# Substitutions in a minibinder against SdhE

Our target is the FAD assembly factor SdhE from Thalassospira: MTDTVSDLEMRRKKLLFRGSHRGTKENDILMGRFMDKHLATLTEEQLDTFEALINEVPDADFFKWATGKEEAPAQYDTDVLRMIRALSNA

Our starting design is a 90-residue minibinder: SEAERDKKEAREKMKILIEILRKENGNSETSAEFLQKKFEKLMKKDLSKKERKEIIKLIEKFIEKAKKKPTLDVAPEAFVALMLVFDALL

This is the structural model for those sequences.
């Protein structure tokens, strides 16, 4: 490990904070499970996908798609969402 | 021992900081859990006196910042800074 912090590690910690503060208990818990298991190993493309979910998707839509109550639109039907849904069904 | 006294001090101050950060961010337990988990892992390590003092000083810095600024402004800065330093020491 170098003496400098990579831009990627900084981004992961910023996303960890933002994903932890969605505003509903149910979504915060589910996001926490996903981030605990996967965040450290997401690729930059997957981080882009995850950030878009956080920024663009209202909590109610996120909950319905992540728990499988409704199908997500194609633009959000991503491997990241499927990872989250897998933890919701566990 | 001096190491155990330092760790006790660090734990007491970390509890204070976590409580401050939790109060102003509503009921988001997720970021506090990530931070606490890293911190407890770090406390299990054989840390030098210098490292223990650095940890304590960093926690104190953000306790003091929270007295001077709205906690909502301090919490993301504190979270990212503490997580980066804890990971660097782990």
């Amino acid at each position: 490990m170098t003496d400098t912090v990579s831009d990627l590690e900084m981004r992961r910690k910023k996303l960890l904070f933002r994903g932890s503060h969605r505003g509903t208990k149910e979504n915060d818990i589910l996001m926490g499970r996903f981030m605990d298991k996967h965040l450290a190993t997401l690729t930059e493309e997957q981080l882009d996908t995850f950030e878009a979910l956080i920024n663009e998707v209202p909590d109610a839509d996120f909950f319905k798609w992540a728990t499988g109550k409704e199908e997500a639109p194609a633009q959000y039907d991503t491997d990241v969402l499927r990872m989250i849904r897998a933890l919701s069904n566990a | 021992s001096e190491a155990e006294r330092d760790k006790k001090e660090a734990r007491e101050k970390m509890k204070i900081l976590i409580e401050i950060l939790r109060k102003e961010n509503g009921n988001s337990e997720t970021s506090a859990e990530f931070l606490q988990k890293k911190f407890e892992k770090l406390m299990k390590k054989d840390l030098s006196k210098k490292e223990r003092k650095e940890i304590i000083k960093l926690i104190e810095k953000f306790i003091e910042k929270a007295k001077k600024k709205p906690t909502l402004d301090v919490a993301p800065e504190a979270f990212v800074a503490l997580m980066l330093v804890f990971d660097a020491l782990l």

The site is mostly helical. One stretch of the target runs from Glu9 to Ser20, His21 follows in a loop, and another stretch runs from Lys25 to Asp36. The binder faces it mainly with helix 2, the loop before it, and helix 4.

Nothing here is measured: structures and binding effects alike are computational predictions. At each step we make one substitution in the best design so far, which we call the reference.

## L84Y

We begin on binder helix 4, where Leu84 rests against the target's Met10 and Lys13. L84Y leaves the predicted hold on the target looser than the reference's. The variant cannot be placed reliably, so we can only suspect that tyrosine is too bulky.

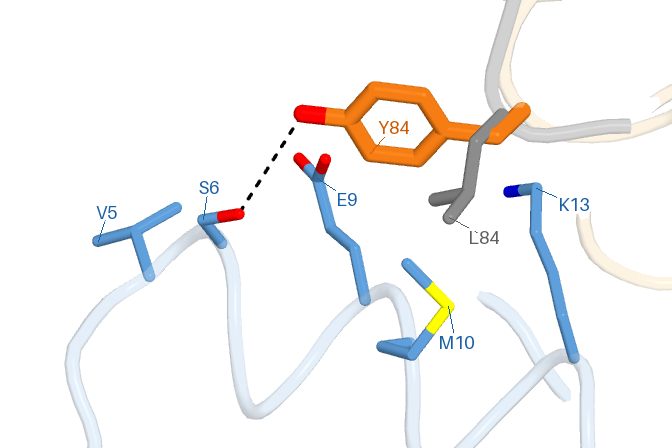
L84Y, with the old side chain in gray, the new one in orange, and target residues including Met10 and Lys13 in blue. Dashes in these pictures mark polar contacts in a single prediction; some don't hold up in repeat predictions, and the text doesn't count them.

## S31L

On binder helix 2, Ser31 touches the target's Phe17 and His21 and hydrogen-bonds to the histidine. According to the prediction, S31L makes the binder worse at holding the target. No trustworthy complex emerges, but leucine may need more room than these rings allow.

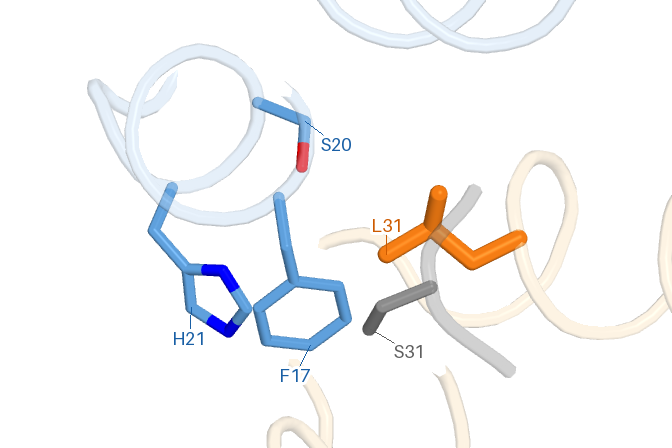
S31L beside target Phe17, Ser20 and His21.

## S31T

Threonine at the same position keeps the hydroxyl that Ser31 offers target His21 and adds a methyl group. Modelled binding after S31T moves downward. The new contacts are uncertain, though perhaps even a small branch crowds this spot.

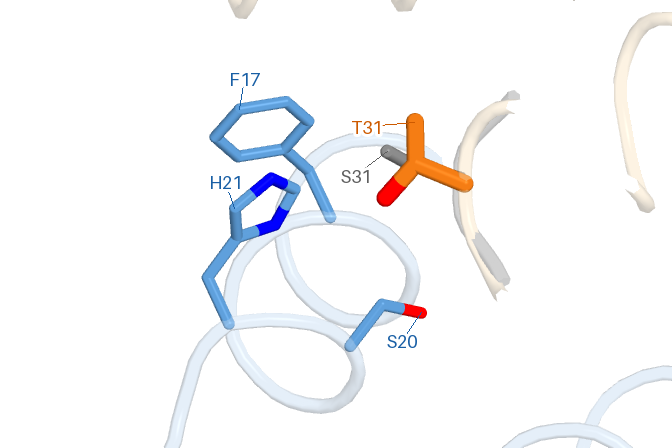
S31T with target Phe17, Ser20 and His21.

## F79L

Phe79, on binder helix 4, lies against the target's Leu16 and Phe17. F79L leaves the computed hold far looser, with no dependable arrangement to inspect. Since leucine is also hydrophobic, the ring's size and shape probably matter.

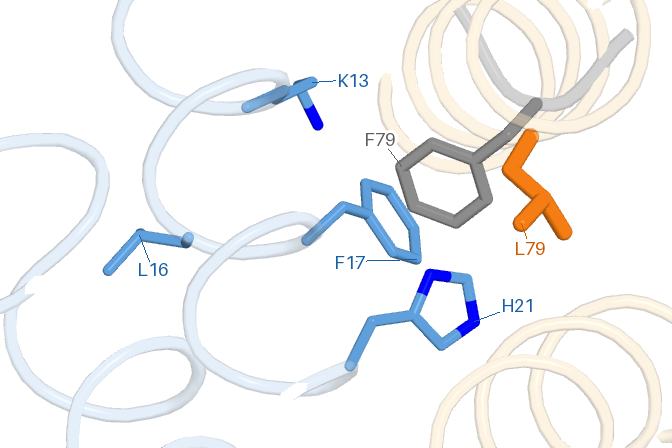
F79L among target Lys13, Leu16, Phe17 and His21.

## L84K

Now we put a positive charge where binder Leu84 meets target Met10 and Lys13. L84K is predicted to make the binder far worse at holding the target. Its placement is unresolved, but it plausibly gives up nonpolar packing while repelling target Lys13.

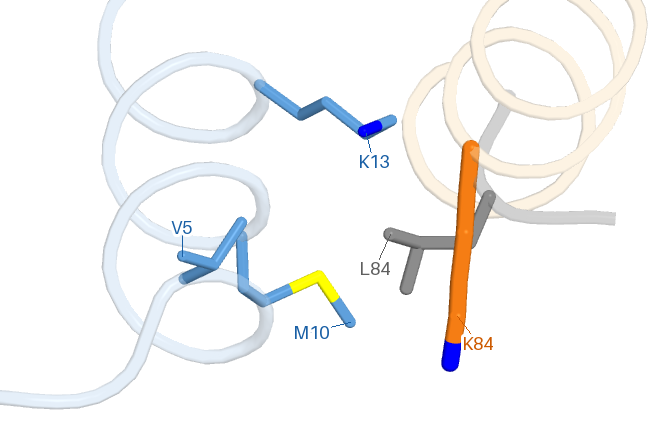
L84K near target Val5, Met10 and Lys13.

## S28T

In the binder's loop, Ser28 hydrogen-bonds to the backbone of target Ser20 and leans on His21. Per the model, binding after S28T falls below the reference. We have no reliable geometry, although the added methyl could turn the hydroxyl away from its partner.

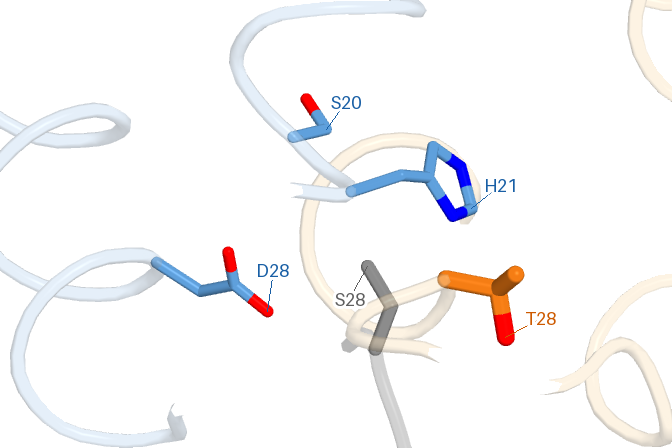
S28T, overlaid on the earlier design's pose, with target Ser20, His21 and Asp28.

## L84F

Phenylalanine offers target Met10 and Lys13 a nonpolar ring in place of binder Leu84. L84F loosens the expected hold, and the complex is again uncertain. Together with tyrosine, this suggests that aromatic bulk fits poorly here. Our reference is still the starting design.

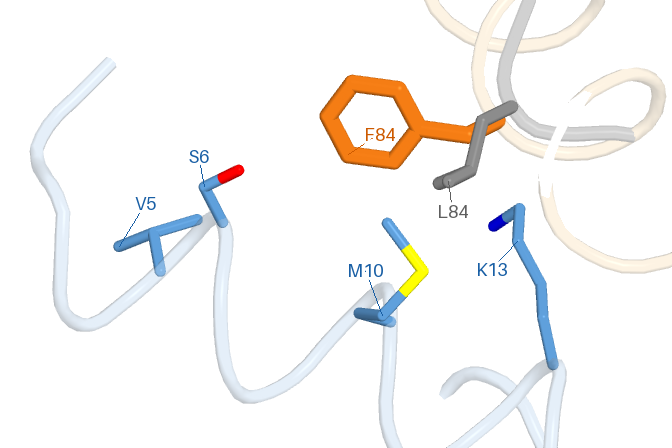
L84F with target Val5, Ser6, Met10 and Lys13.

## P76E

Pro76, on binder helix 4, sits against target Phe17. According to the prediction, P76E makes the binder better at holding the target, and this becomes our reference.

Glu76 keeps the Phe17 contact and forms a salt bridge with target Arg18, while binder Leu72 also comes to rest on Phe17. Glutamate seems suited to both jobs, with carbons to lay against the ring and a charged tip to reach the arginine.

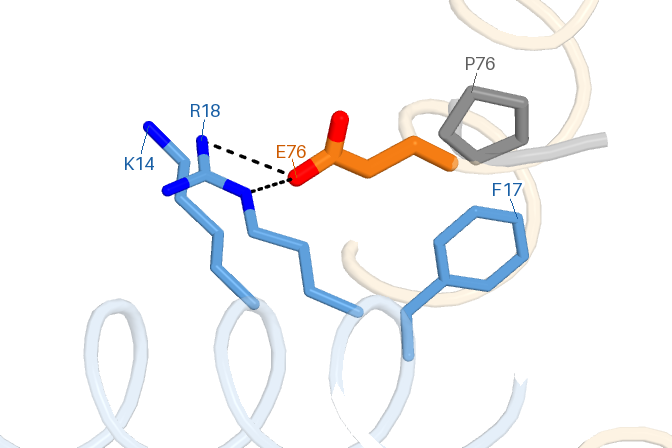
P76E facing target Lys14, Phe17 and Arg18.

## M83R

Further along that helix, binder Met83 lies against target Lys13. Computed binding after M83R drops sharply. No convincing pose is available, but repulsion between arginine and lysine is a likely contributor.

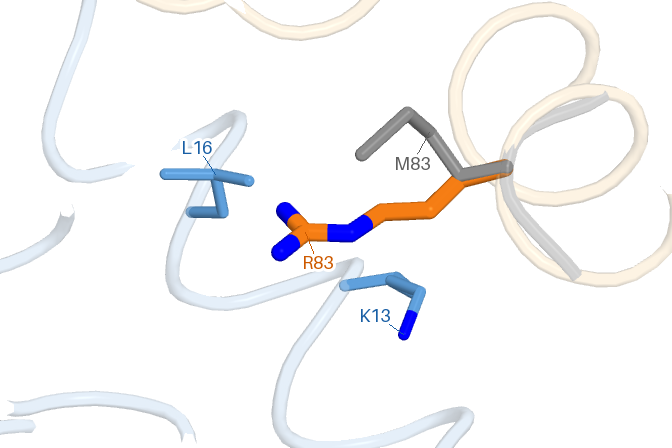
M83R, overlaid on the earlier design's pose, with target Lys13 and Leu16.

## E29D

Glu29, at the start of binder helix 2, has no lasting contact with the target. E29D leaves the predicted hold tighter, and we carry it forward. Asp29 only grazes target Lys25. The shorter acid may position its charge more favorably, but so faint a contact hardly explains the gain.

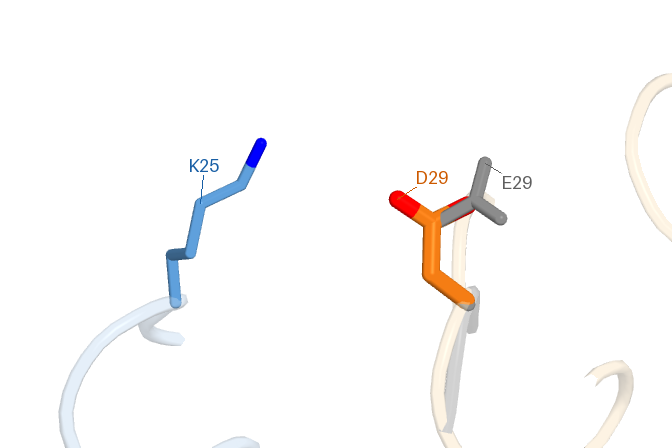
E29D beside target Lys25.

## M83G

What if we remove the side chain that binder Met83 lays against target Lys13? In the prediction, M83G makes the binder far worse at holding the target.

Gly83 scarcely reaches Lys13. Binder Phe79 picks up a contact with that lysine, but binder Phe34 loses target Gly32 and Met35. Lost packing and a more flexible helix could both contribute. With the arginine result, this points to a need for a long, uncharged side chain.

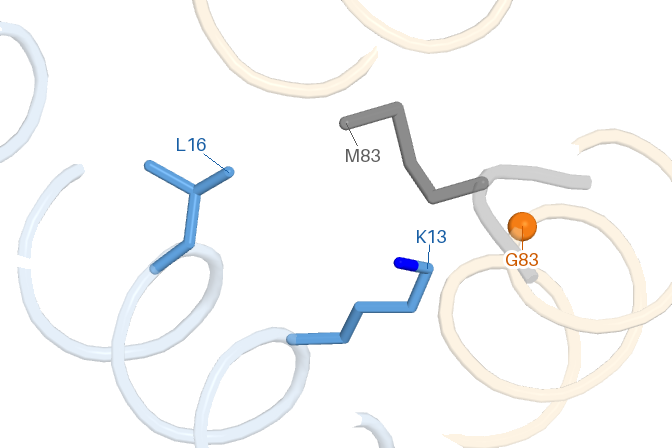
M83G with target Lys13 and Leu16.

## L84A

In the current reference, binder Leu84 touches target Glu9, Met10 and Lys13. Per the model, binding after L84A moves downward.

Ala84 retains only Lys13. Binder Val80 gains target Met10, and binder Asp87 no longer sits near the like charge of target Glu9, but binder Phe34 loses target Met35. Across the substitutions at position 84, a medium-sized aliphatic side chain appears to fit best.

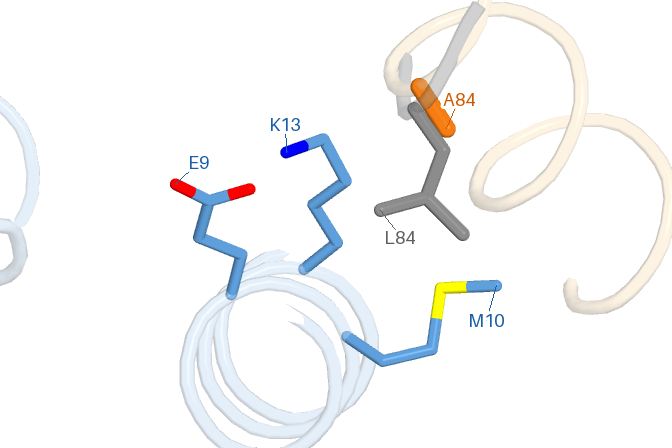
L84A facing target Glu9, Met10 and Lys13.

## S31A

Binder Ser31 now contacts just target Phe17, without its earlier hydrogen bond to His21. S31A leaves the modelled hold about as it was, so the reference keeps serine. Ala31 brushes target Ser20 and His21, while the bridge from binder Glu76 to target Arg18 disappears. Alanine's small size may explain why it is tolerated where leucine and threonine are not.

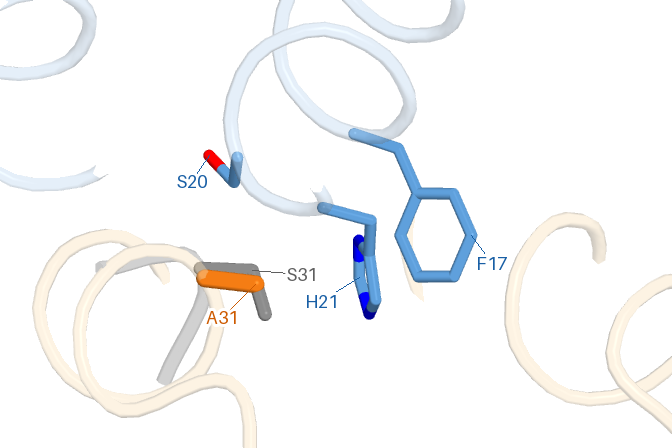
S31A with target Phe17, Ser20 and His21.

## N27M

Asn27, in the binder's loop, makes no consistent contact with the target. N27M is predicted to make the binder better at holding on, and it joins the reference.

Met27 settles against target Phe17, and binder Gly26 gains a backbone hydrogen bond to target His21, although binder Phe34 loses target Met35. A flexible, nonpolar side chain probably covers more of the Phe17 ring and helps anchor the loop.

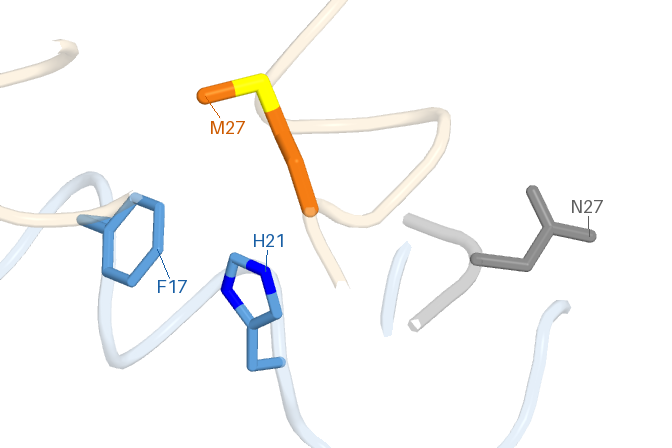
N27M, with the old binder overlaid on the new pose, beside target Phe17 and His21.

## T30E

Thr30, on binder helix 2, nestles against target Ser20 and Asp28. Computed binding after T30E declines relative to the reference. Glu30 touches target Asp28 and Ile29 but gives up Ser20. Placing one acid against another is a likely cost.

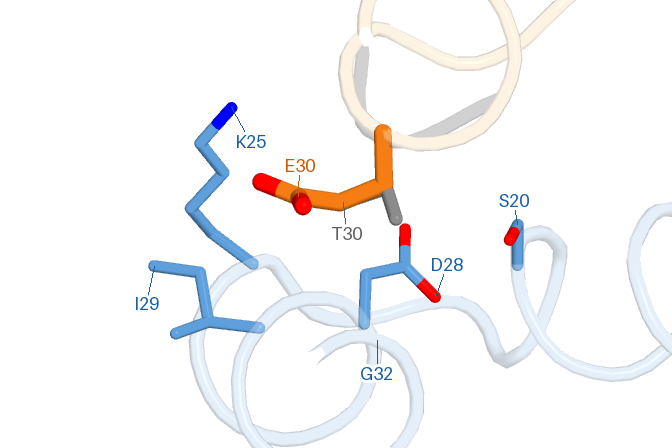
T30E among target Ser20, Lys25, Asp28, Ile29 and Gly32.

## S31A alongside Met27

With Met27 in place, binder Ser31 still rests on target Phe17, and we substitute alanine again. This time S31A leaves the predicted hold tighter, and we keep it.

Ala31 touches the same ring, so the contacts alone do not explain the difference. Perhaps binder Met27 makes the surroundings more hydrophobic, favoring a side chain without a hydroxyl. The effect of a substitution can depend on its neighbors.

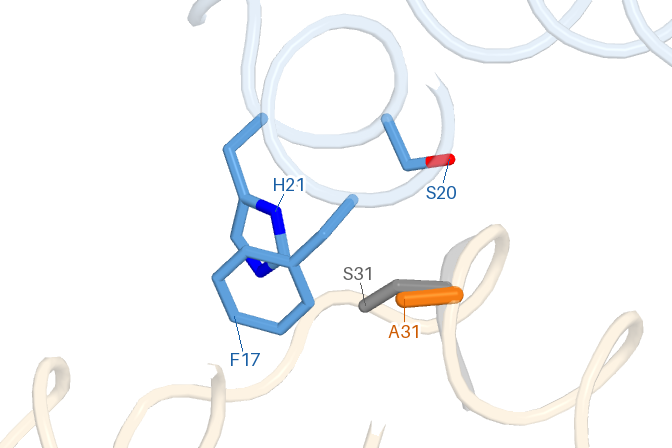
S31A near target Phe17, Ser20 and His21.

## N27M/E29D/S31A/P76E

The best design overall carries N27M/E29D/S31A/P76E. Its predicted binding is far better than the starting design's, and its interface is modelled with confidence.

Here is its sequence: SEAERDKKEAREKMKILIEILRKENGMSDTAAEFLQKKFEKLMKKDLSKKERKEIIKLIEKFIEKAKKKPTLDVAEEAFVALMLVFDALL

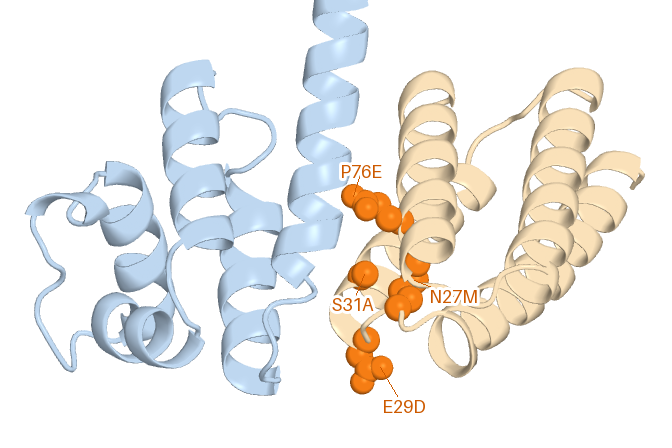
The whole final complex, with the target in pale blue, the binder in pale orange, and the N27M/E29D/S31A/P76E side chains as orange spheres.

So what does this target want? The predictions favor surrounding its Phe17, here with binder Met27, Ala31, Leu72, Ala75, Glu76 and Phe79. Position 79 does better with an aromatic ring, and position 31 with a very small side chain. Near target Lys13, they favor nonpolar packing from binder Met83 and Leu84. Binder Phe34 and Val80 add further packing, though we have not varied them.

Around that core, the favored design pairs opposite charges: binder Glu76 with target Arg18, binder Asp29 with target Lys25, now a salt bridge, and the untested binder Lys37 and Asp87 with target Asp36 and Lys13, respectively. The binder's Gly26 and Ser28 supply hydrogen bonds around target Ser20 and His21.

On the binder, the predictions argue against positive charge at 83 or 84, glycine at 83, rings or alanine at 84, leucine at 79, glutamate at 30, and extra bulk at 28 or 31.